Interviewer: The target is Gp01, with this sequence: MLRSTMKEGQTMTQSGIDWREVLFDLRRLDLMPKDVARELRGVISEAAVRAYTEEVREPSHVRGELILDLWCEKTGKRREDAPRRPLLLRSNPLARVVRA

The starting antibody Fv, numbered sequentially along each chain, is: VH: DVQLQESGPSLVKPSQTLSLTCSVTGDSISSGYWSWIRKFPGNRLEYMGYVSFYGLTAYNPSLKSRISITRDTSKNQYYLDLNSVTTEDTATYYCANSAYGYWGQGTLVTVSA VL: DIVLTQSPATLSVTPGNSVSLSCRASQSVSKIFHWYQQKSHESPRLLIKAASTRDSGIPSRFSGSGSGTDFTLSINSVETEDFGMYFCQQNSGTTRTFGGGTKLEIK

Folding the sequences together gives this model.
């Protein structure tokens, strides 16, 4: 239900981290989900890394910060340059209205 | 401008603990990989370990029983403790965030009776 | 643990000539592989990251290549300011190691 509601009338208000692209940057450096889990000393499992990559769910704040730290360390990119995407507003009557 | 500065004793006796502080300005240590690296006489570099977000650490296996790297984000400082030193621990010690090319100036620590 | 072996230990070169510095890993490593320069009385300087990407401000005469176990730093037309120590470093996991270094000196 929430997913179908979000397909219609979405309003762009804030960028969120594009976790899929962050994790793909690591994969392009030959860090597969198992390697990411090893680098993070098992705090985030391989299965969780795959779930974040496939956008099944997002990491918690702590897990997100761990992933971003690793991404910066391995890519040499700055935290402020992390990939971002528009945040999709949930079906809220006030937030759902798309305006021209 | 990010700056890193090592501080601590320049002379330590064998069997004691070597304790160093890295003071960081211009960036927060709450995130990033904050490392200790040392250079021995003869110009060999050794990566000692790091502390990163959430206090996550990793240490060089050759030092793992003797090394501790900790941080105090309220002071924007991180620390090296190296236990049970010998004369072979005489080196110039650097703090660094090497992913960004940030290095301290280094501090020479001599271990001698 | 991954051992990085740099060769030669010392490389004497006349300015204007080109050189290649070798670094070999004891087992395969990722391309998260870096080269540093250290001149006398200075802190190390990052030259090349990710095997082949020059760090900001590094002259184009420096280039890096390689993968797996064999990595090379090339310096075209060596300048007098290039003399000093060169170190490779691998970052293929939770631990990192440096090579033993190559001293580049004037012939």
């Amino acid at each position: 239900m929430l997913r179908s509601t979000m397909k219609e009338g979405q309003t762009m208000t804030q960028s969120g981290i594009d976790w899929r692209e962050v994790l793909f940057d690591l994969r392009r450096l030959d860090l597969m989900p198992k390697d990411v889990a090893r680098e993070l000393r098992g705090v985030i499992s391989e299965a969780a890394v795959r779930a974040y990559t496939e956008e099944v769910r997002e990491p918690s704040h702590v897990r997100g910060e761990l992933i971003l730290d690793l991404w910066c360390e391995k890519t040499g990119k700055r935290r402020e340059d992390a990939p971002r995407r528009p945040l999709l507003l949930r079906s809220n009557p006030l937030a759902r209205v798309v305006r021209a | 401008d990010v700056q890193l500065q090592e501080s601590g004793p320049s002379l330590v006796k064998p069997s004691q603990t070597l304790s160093l502080t890295c003071s960081v300005t211009g960036d927060s240590i709450s995130s990033g990989y904050w490392s200790w690296i040392r250079k021995f006489p003869g110009n060999r570099l050794e990566y000692m370990g790091y502390v990163s977000f959430y206090g996550l650490t990793a240490y060089n296996p050759s030092l793992k029983s003797r090394i501790s790297i900790t941080r105090d984000t309220s002071k924007n400082q991180y620390y090296l403790d190296l236990n049970s030193v010998t004369t072979e621990d005489t080196a110039t010690y650097y703090c660094a965030n090497s992913a960004y090319g940030y290095w301290g100036q280094g501090t020479l620590v001599t271990v001698s009776a | 643990d991954i051992v990085l072996t740099q060769s030669p230990a010392t490389l004497s070169v006349t300015p204007g000539n080109s050189v290649s510095l070798s670094c070999r890993a004891s087992q395969s490593v990722s391309k998260i592989f870096h080269w540093y320069q250290q001149k006398s009385h200075e802190s190390p300087r990052l030259l090349i990251k990710a095997a082949s990407t020059r760090d900001s401000g590094i002259p184009s005469r420096f280039s890096g290549s390689g993968s797996g176990t064999d990595f090379t730093l090339s310096i075209n037309s060596v300048e007098t300011e290039d003399f000093g120590m060169y170190f490779c470093q691998q970052n293929s996991g939770t631990t990192r190691t440096f090579g033993g270094g190559t001293k580049l000196e004037i012939k």

Designer: All structures and binding effects here are model predictions, and experiments might show something different.

Interviewer: Will heavy-chain A58->G/Y100->K with light-chain I32->V/N91->S let the binder engage the target more strongly?

Designer: Yes, more strongly, by prediction, so this becomes the working design. Heavy-chain 58 and 100 lose their target contacts. Light-chain V32 keeps the hydrophobic contact with target L29 and L31, while S91 still bonds to target K74 but lets go of E73. New hydrogen bonds join heavy-chain Y50 to target E39 and light-chain K31 to the target L29 backbone. The gain may come from this resettling, though no swap is isolated.

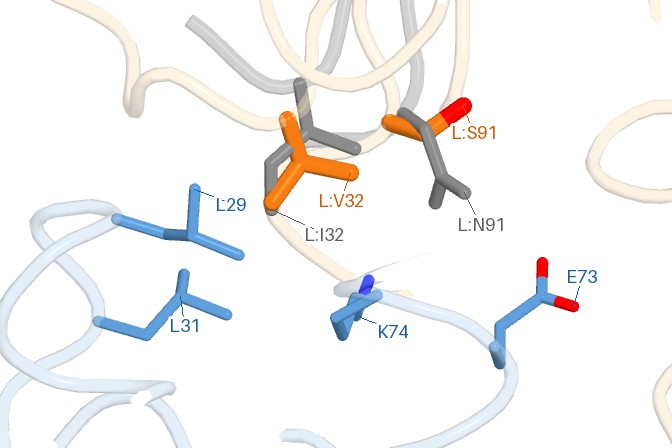
Light-chain I32->V/N91->S near target L29, L31, E73 and K74, with old side chains gray, new ones orange and target residues blue. Here and below, any dashes link polar atoms that lie close in one sampled model; only those that persist from model to model count as bonds in the text.

Interviewer: Is heavy-chain S31->N/Y33->K/N97->S likely to strengthen binding?

Designer: No, it probably weakens it greatly. Heavy-chain Y33, in CDR-H1, lies against target D69, L70 and E73. Lysine forms a salt bridge with E73 but gives up that broad contact, which suggests a charge pair cannot replace the ring. The other two positions hardly reach the target.

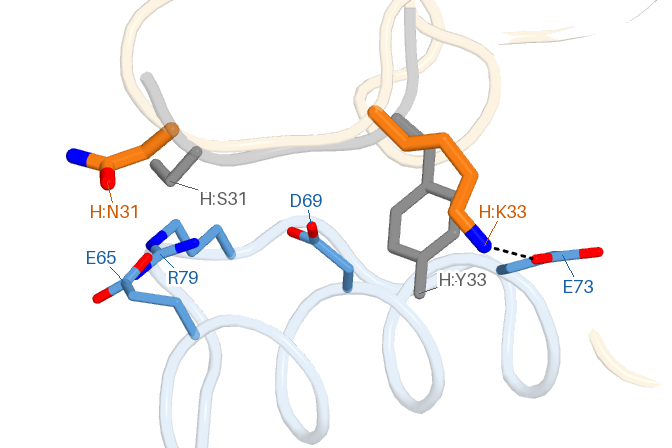
Heavy-chain Y33->K/S31->N near target E65, D69, E73 and R79, with the old binder overlaid on the new pose.

Interviewer: Is heavy-chain S52->A/F53->S with light-chain T94->D predicted to be beneficial, detrimental or neutral?

Designer: Neutral, so the working design stays. In CDR-H2, heavy-chain 53 trades ring contact with target E65, L66 and D69 for hydrogen bonds to D69. Light-chain D94 gains a salt bridge with target R41, while heavy-chain Y50 loses its bond to target E39. Gains and losses may cancel.

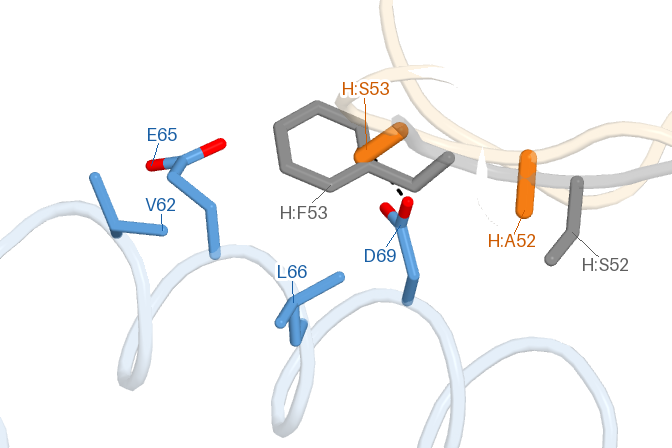
Heavy-chain F53->S/S52->A beside target V62, E65, L66 and D69.

Interviewer: After heavy-chain Y33->D/F53->H/A99->G with light-chain S30->D, does the modelled binder attach better?

Designer: No, far less well. No reliable placement emerges, so I can only reason from the old contacts. Aspartate at heavy-chain 33 would remove the ring and face the acidic target residues D69 and E73. Light-chain D30 would likewise meet the target's own D30.

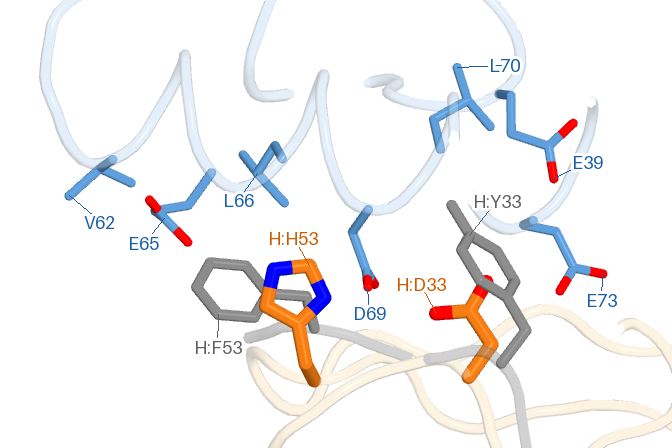
Heavy-chain F53->H/Y33->D overlaid on the earlier pose, near target E65, L66, D69, L70 and E73.

Interviewer: Following heavy-chain S31->I/Y33->D/F53->P, how does the candidate compare with the working design?

Designer: It is predicted to bind far worse, and its position on the target is uncertain. Aspartate at heavy-chain 33 is again a suspect. Proline at 53 also removes a ring from target L66 and could distort CDR-H2.

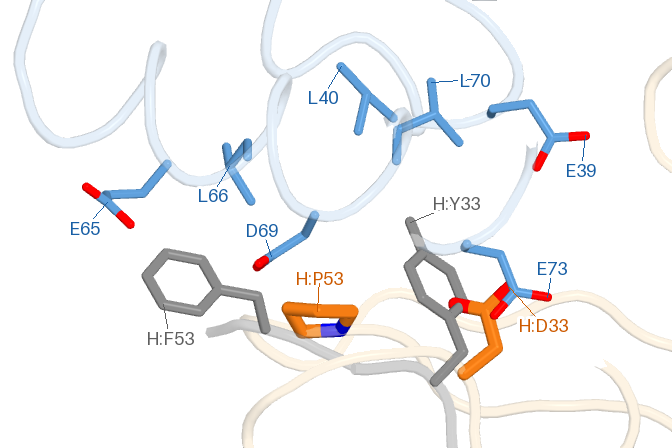
Heavy-chain Y33->D/F53->P near target E65, L66, D69, L70 and E73.

Interviewer: What is the expected affinity change for heavy-chain S31->G/S52->K/F53->E?

Designer: A decrease. Heavy-chain K52 turns a faint contact with target D69 into a salt bridge, but E53 replaces the phenyl ring with a negative charge beside target E65 and D69. Repulsion from that acidic helix plausibly outweighs the new pair.

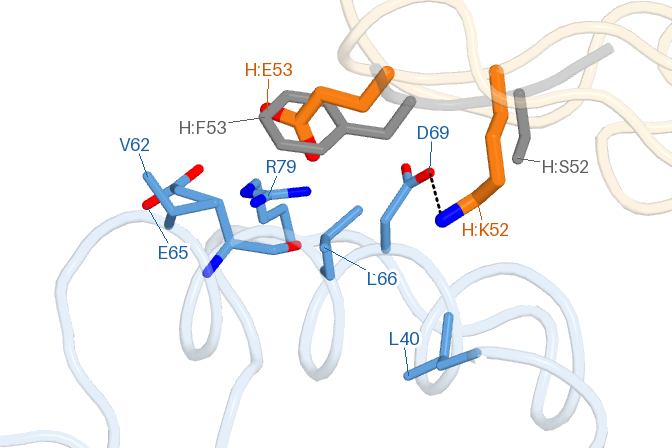
Heavy-chain F53->E/S52->K beside target V62, E65, L66 and D69.

Interviewer: Will light-chain S30->A/S92->D/G93->S give stronger engagement?

Designer: No, the prediction is much weaker. Light-chain A30 keeps contact with target D30 and adds L31, while 92 and 93, in CDR-L3, only graze the target before and after. An aspartate near target D30 and E39 may be unwelcome, but the contacts don't explain so large a drop.

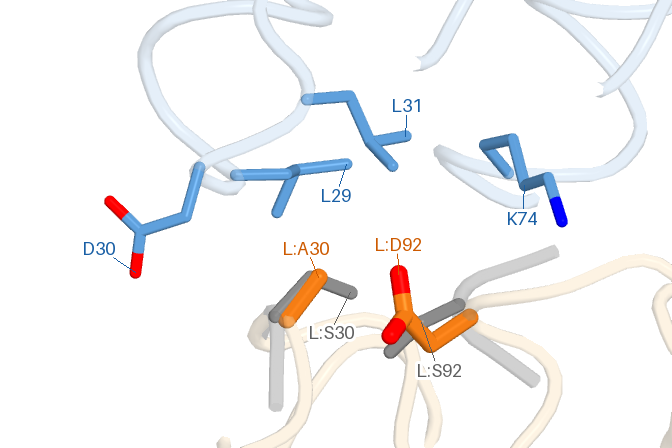
Light-chain S30->A/S92->D near target L29, D30, L31 and K74.

Interviewer: Is heavy-chain G32->R/A99->Y with light-chain K31->M likely to strengthen binding?

Designer: No, it probably weakens it sharply. Heavy-chain 32 loses its backbone bond to target D69 and puts arginine beside the like-charged target R78. Heavy-chain 99 leaves target E73 for T75 and G76, while light-chain M31 keeps the bond to target L29. The binder shifts, perhaps to fit the added bulk, and heavy-chain Y33 comes away from target D69 and L70.

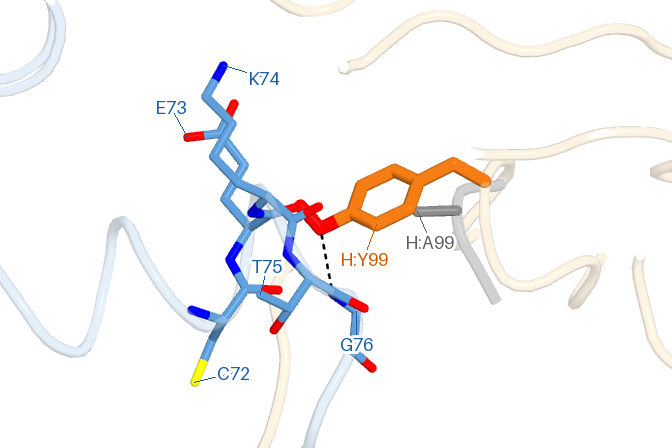
Heavy-chain A99->Y near target E73, T75 and G76, with the old binder overlaid on the new pose.

Interviewer: Which predicted label fits heavy-chain F53->S with light-chain S92->K/G93->S: beneficial, detrimental or neutral?

Designer: Beneficial, and all three swaps enter the working design. Heavy-chain S53 again exchanges ring contact for hydrogen bonds to target D69. Light-chain K92 now reaches along target D30 and L31, bonding to the D30 backbone and, through its own backbone, to target K74. Both serines appear in earlier candidates without a gain, so the lysine is a plausible contributor, though it is not tested alone.

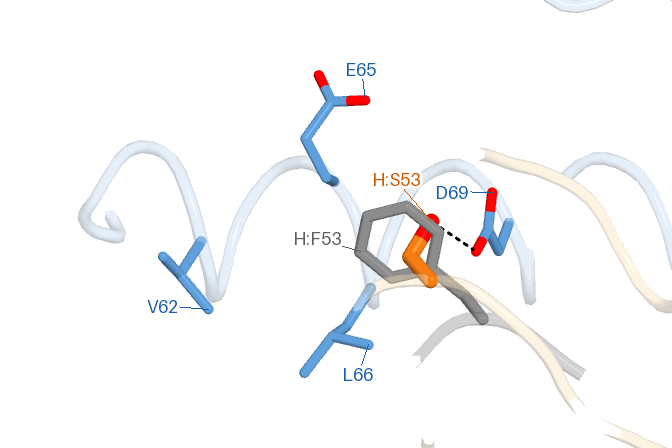
Heavy-chain F53->S beside target V62, E65, L66 and D69.

Interviewer: After heavy-chain Y33->P/Y50->L/L56->I with light-chain R96->K, is attachment predicted to improve?

Designer: No, it attaches far less well. Heavy-chain P33 only brushes the helix that tyrosine covers, L50 cannot hydrogen-bond to the target E39 backbone, and I56 keeps target L66 but loses L40 and R41. Light-chain K96 pairs with target E73 but no longer E39. The interface thins in several places at once.

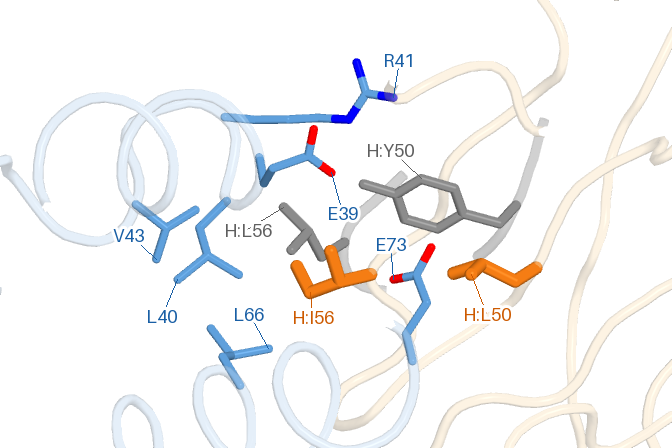
Heavy-chain L56->I/Y50->L near target E39, L40, R41, L66 and E73.

Interviewer: How does heavy-chain G32->W/Y33->F with light-chain R96->K compare with the working design?

Designer: It is predicted to bind comparably and is not kept. Heavy-chain F33 preserves contact with target D69, L70 and E73, suggesting the ring matters more than the hydroxyl. Heavy-chain W32 keeps the bond to target D69 and adds contact with C72, R78 and R79, so bulk can fit there. That may offset the salt bridges lost at light-chain 96.

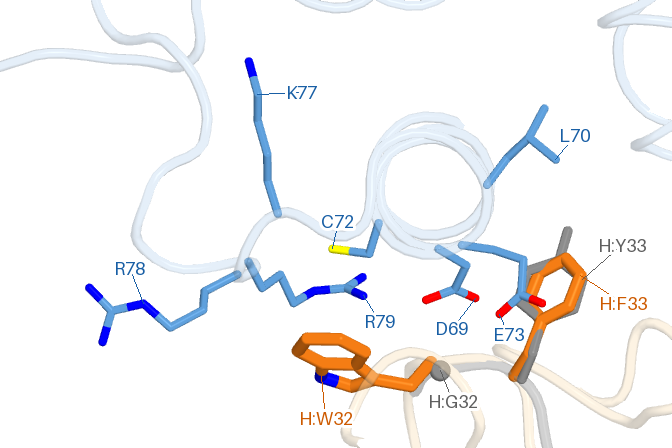
Heavy-chain Y33->F/G32->W near target D69, L70, C72, E73, R78 and R79.

Interviewer: What affinity change is expected for heavy-chain Y33->L with light-chain K31->P/V32->K?

Designer: A large decrease, with no trustworthy pose. Leucine at heavy-chain 33 is hydrophobic but lacks a flat ring. Lysine at light-chain 32 would put charge where valine meets target L29 and K74, and the neighboring proline could bend CDR-L1. Any of these might be responsible.

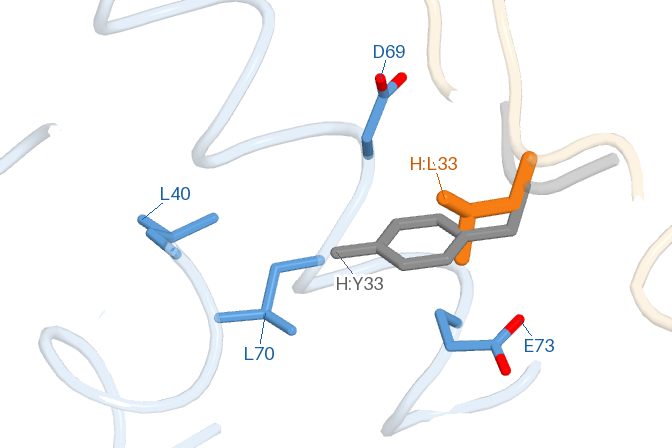
Heavy-chain Y33->L overlaid on the earlier pose, near target L40, D69, L70 and E73.

Interviewer: Will heavy-chain G58->K with light-chain V32->W/K92->N let it engage more strongly?

Designer: No, far less strongly by prediction, and the binder finds no convincing seat. Tryptophan may crowd the light-chain 32 site between target L29 and K74. Asparagine at light-chain 92 lacks lysine's reach toward target D30, and heavy-chain K58 would bring positive charge near target R41.

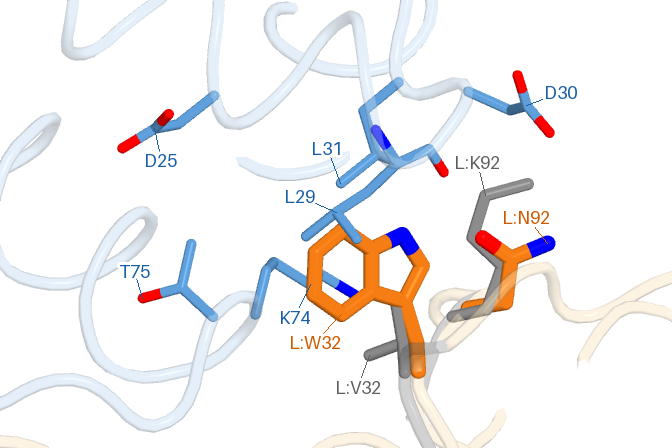
Light-chain K92->N/V32->W overlaid on the earlier pose, near target L29, D30, L31 and K74.

Interviewer: Is heavy-chain S52->M with light-chain T95->P/R96->Y likely to strengthen binding?

Designer: Yes, likely, and this becomes the working design. Heavy-chain M52 reaches target L40 and L66, a hydrophobic patch that serine leaves untouched. Light-chain R96 has salt bridges to target E39 and E73 but sits near the positive K74. Tyrosine removes that conflict and hydrogen-bonds to both E73 and K74. Light-chain P95 makes no lasting target contact, though it may steady the loop.

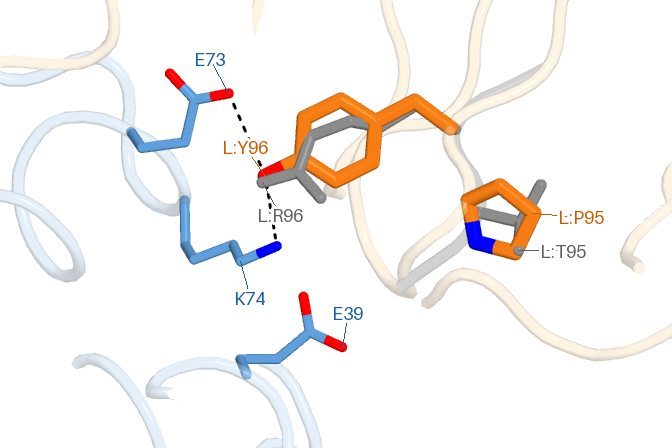
Light-chain R96->Y/T95->P near target E39, E73 and K74.

Interviewer: Does the prediction call heavy-chain M52->A/Y54->F/S98->N beneficial, detrimental or neutral?

Designer: Neutral, so nothing carries forward. Heavy-chain A52 gives up target L40 and L66. Heavy-chain F54 loses a hydrogen bond to target H61 but picks up L66, and heavy-chain N98 just grazes target E73. Methionine therefore seems dispensable here, perhaps because phenylalanine covers part of its patch.

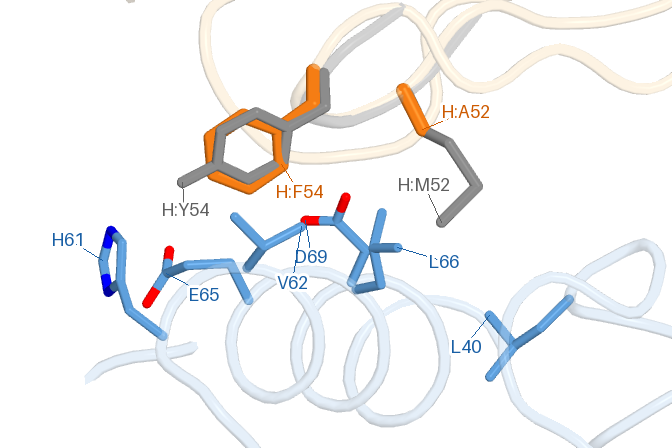
Heavy-chain Y54->F/M52->A near target L40, H61, V62, E65, L66 and D69.

Interviewer: After heavy-chain M52->S/S53->F with light-chain S91->N/Y96->R, does the modelled binder attach better?

Designer: No, less well. These swaps restore starting residues. Heavy-chain F53 and light-chain N91 add contacts, but heavy-chain 52 leaves the target leucines and 53 loses its side-chain bond to target D69. Light-chain R96 pairs with target E73 without bonding to K74. The result supports the four replaced residues as a group.

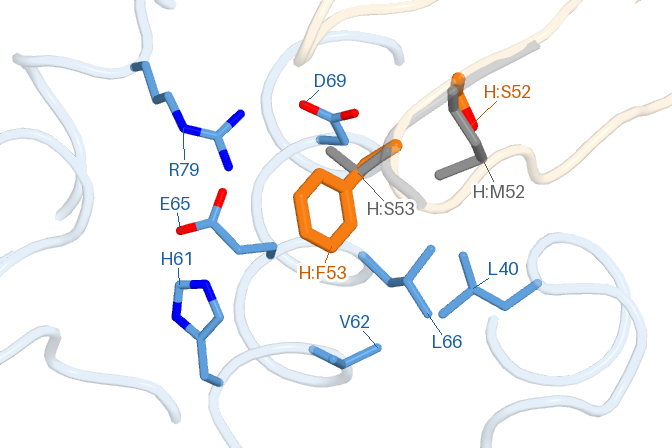
Heavy-chain S53->F/M52->S near target L40, V62, E65, L66 and D69.

Interviewer: Following heavy-chain Y50->K/Y54->N with light-chain S30->M, how does the candidate compare?

Designer: It is predicted to bind far worse. Heavy-chain K50 gains a salt bridge with target E73, but heavy-chain N54 loses target H61 and E65, keeping only V62. Light-chain M30 cannot make serine's hydrogen bond to the target L29 backbone, and light-chain T94 loses its bonds to target E39. One charge pair seems poor compensation.

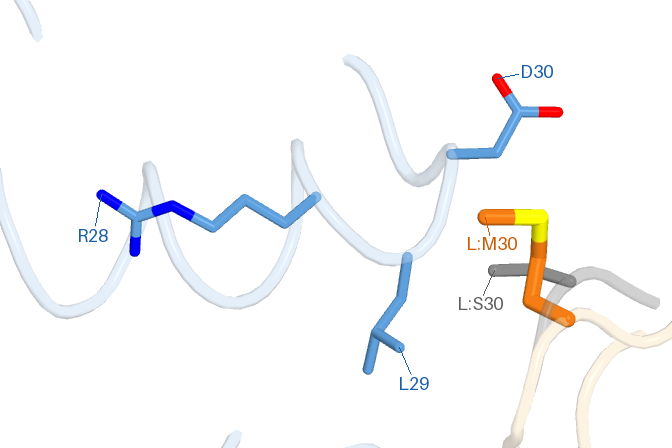
Light-chain S30->M beside target R28, L29 and D30.

Interviewer: Which design is best overall?

Designer: The working design that gains heavy-chain S52->M and light-chain T95->P/R96->Y. It also carries heavy-chain F53->S/A58->G/Y100->K and light-chain I32->V/N91->S/S92->K/G93->S. It is predicted to bind far better than the start, with a confidently modelled interface.

Its sequence is: VH: DVQLQESGPSLVKPSQTLSLTCSVTGDSISSGYWSWIRKFPGNRLEYMGYVMSYGLTGYNPSLKSRISITRDTSKNQYYLDLNSVTTEDTATYYCANSAKGYWGQGTLVTVSA VL: DIVLTQSPATLSVTPGNSVSLSCRASQSVSKVFHWYQQKSHESPRLLIKAASTRDSGIPSRFSGSGSGTDFTLSINSVETEDFGMYFCQQSKSTPYTFGGGTKLEIK

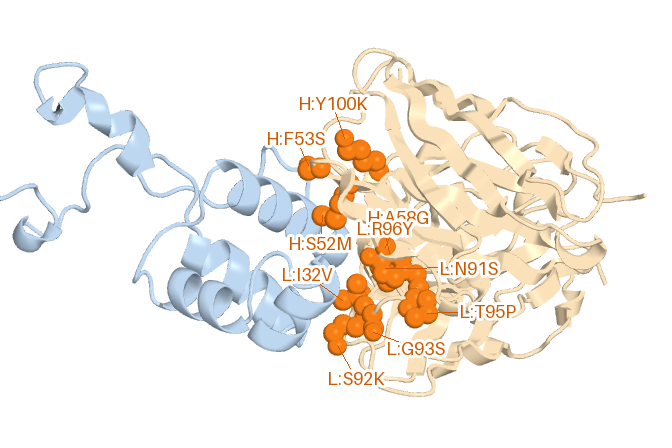
The final complex, with the target pale blue, the binder pale orange and side chains that differ from the start as orange spheres.

Interviewer: What does this target want from a binder?

Designer: The predictions favor an aromatic ring at heavy-chain 33, against target D69, L70 and E73, and a small hydrogen-bonding serine at heavy-chain 53 for target D69. They favor hydrophobic cover of target L40, V62 and L66 from heavy-chain M52, an aromatic 54 and L56. Light-chain Y96 suits the mixed charges of target E73 and K74. Around target L29 to L31, they favor light-chain S30, a modest hydrophobic residue at 32 and a long lysine at 92.

They disfavor acidic side chains facing target E65, D69 and E73, trading rings for lone salt bridges, and charge or bulk at light-chain 32. Since the swaps come in groups, each preference remains an inference.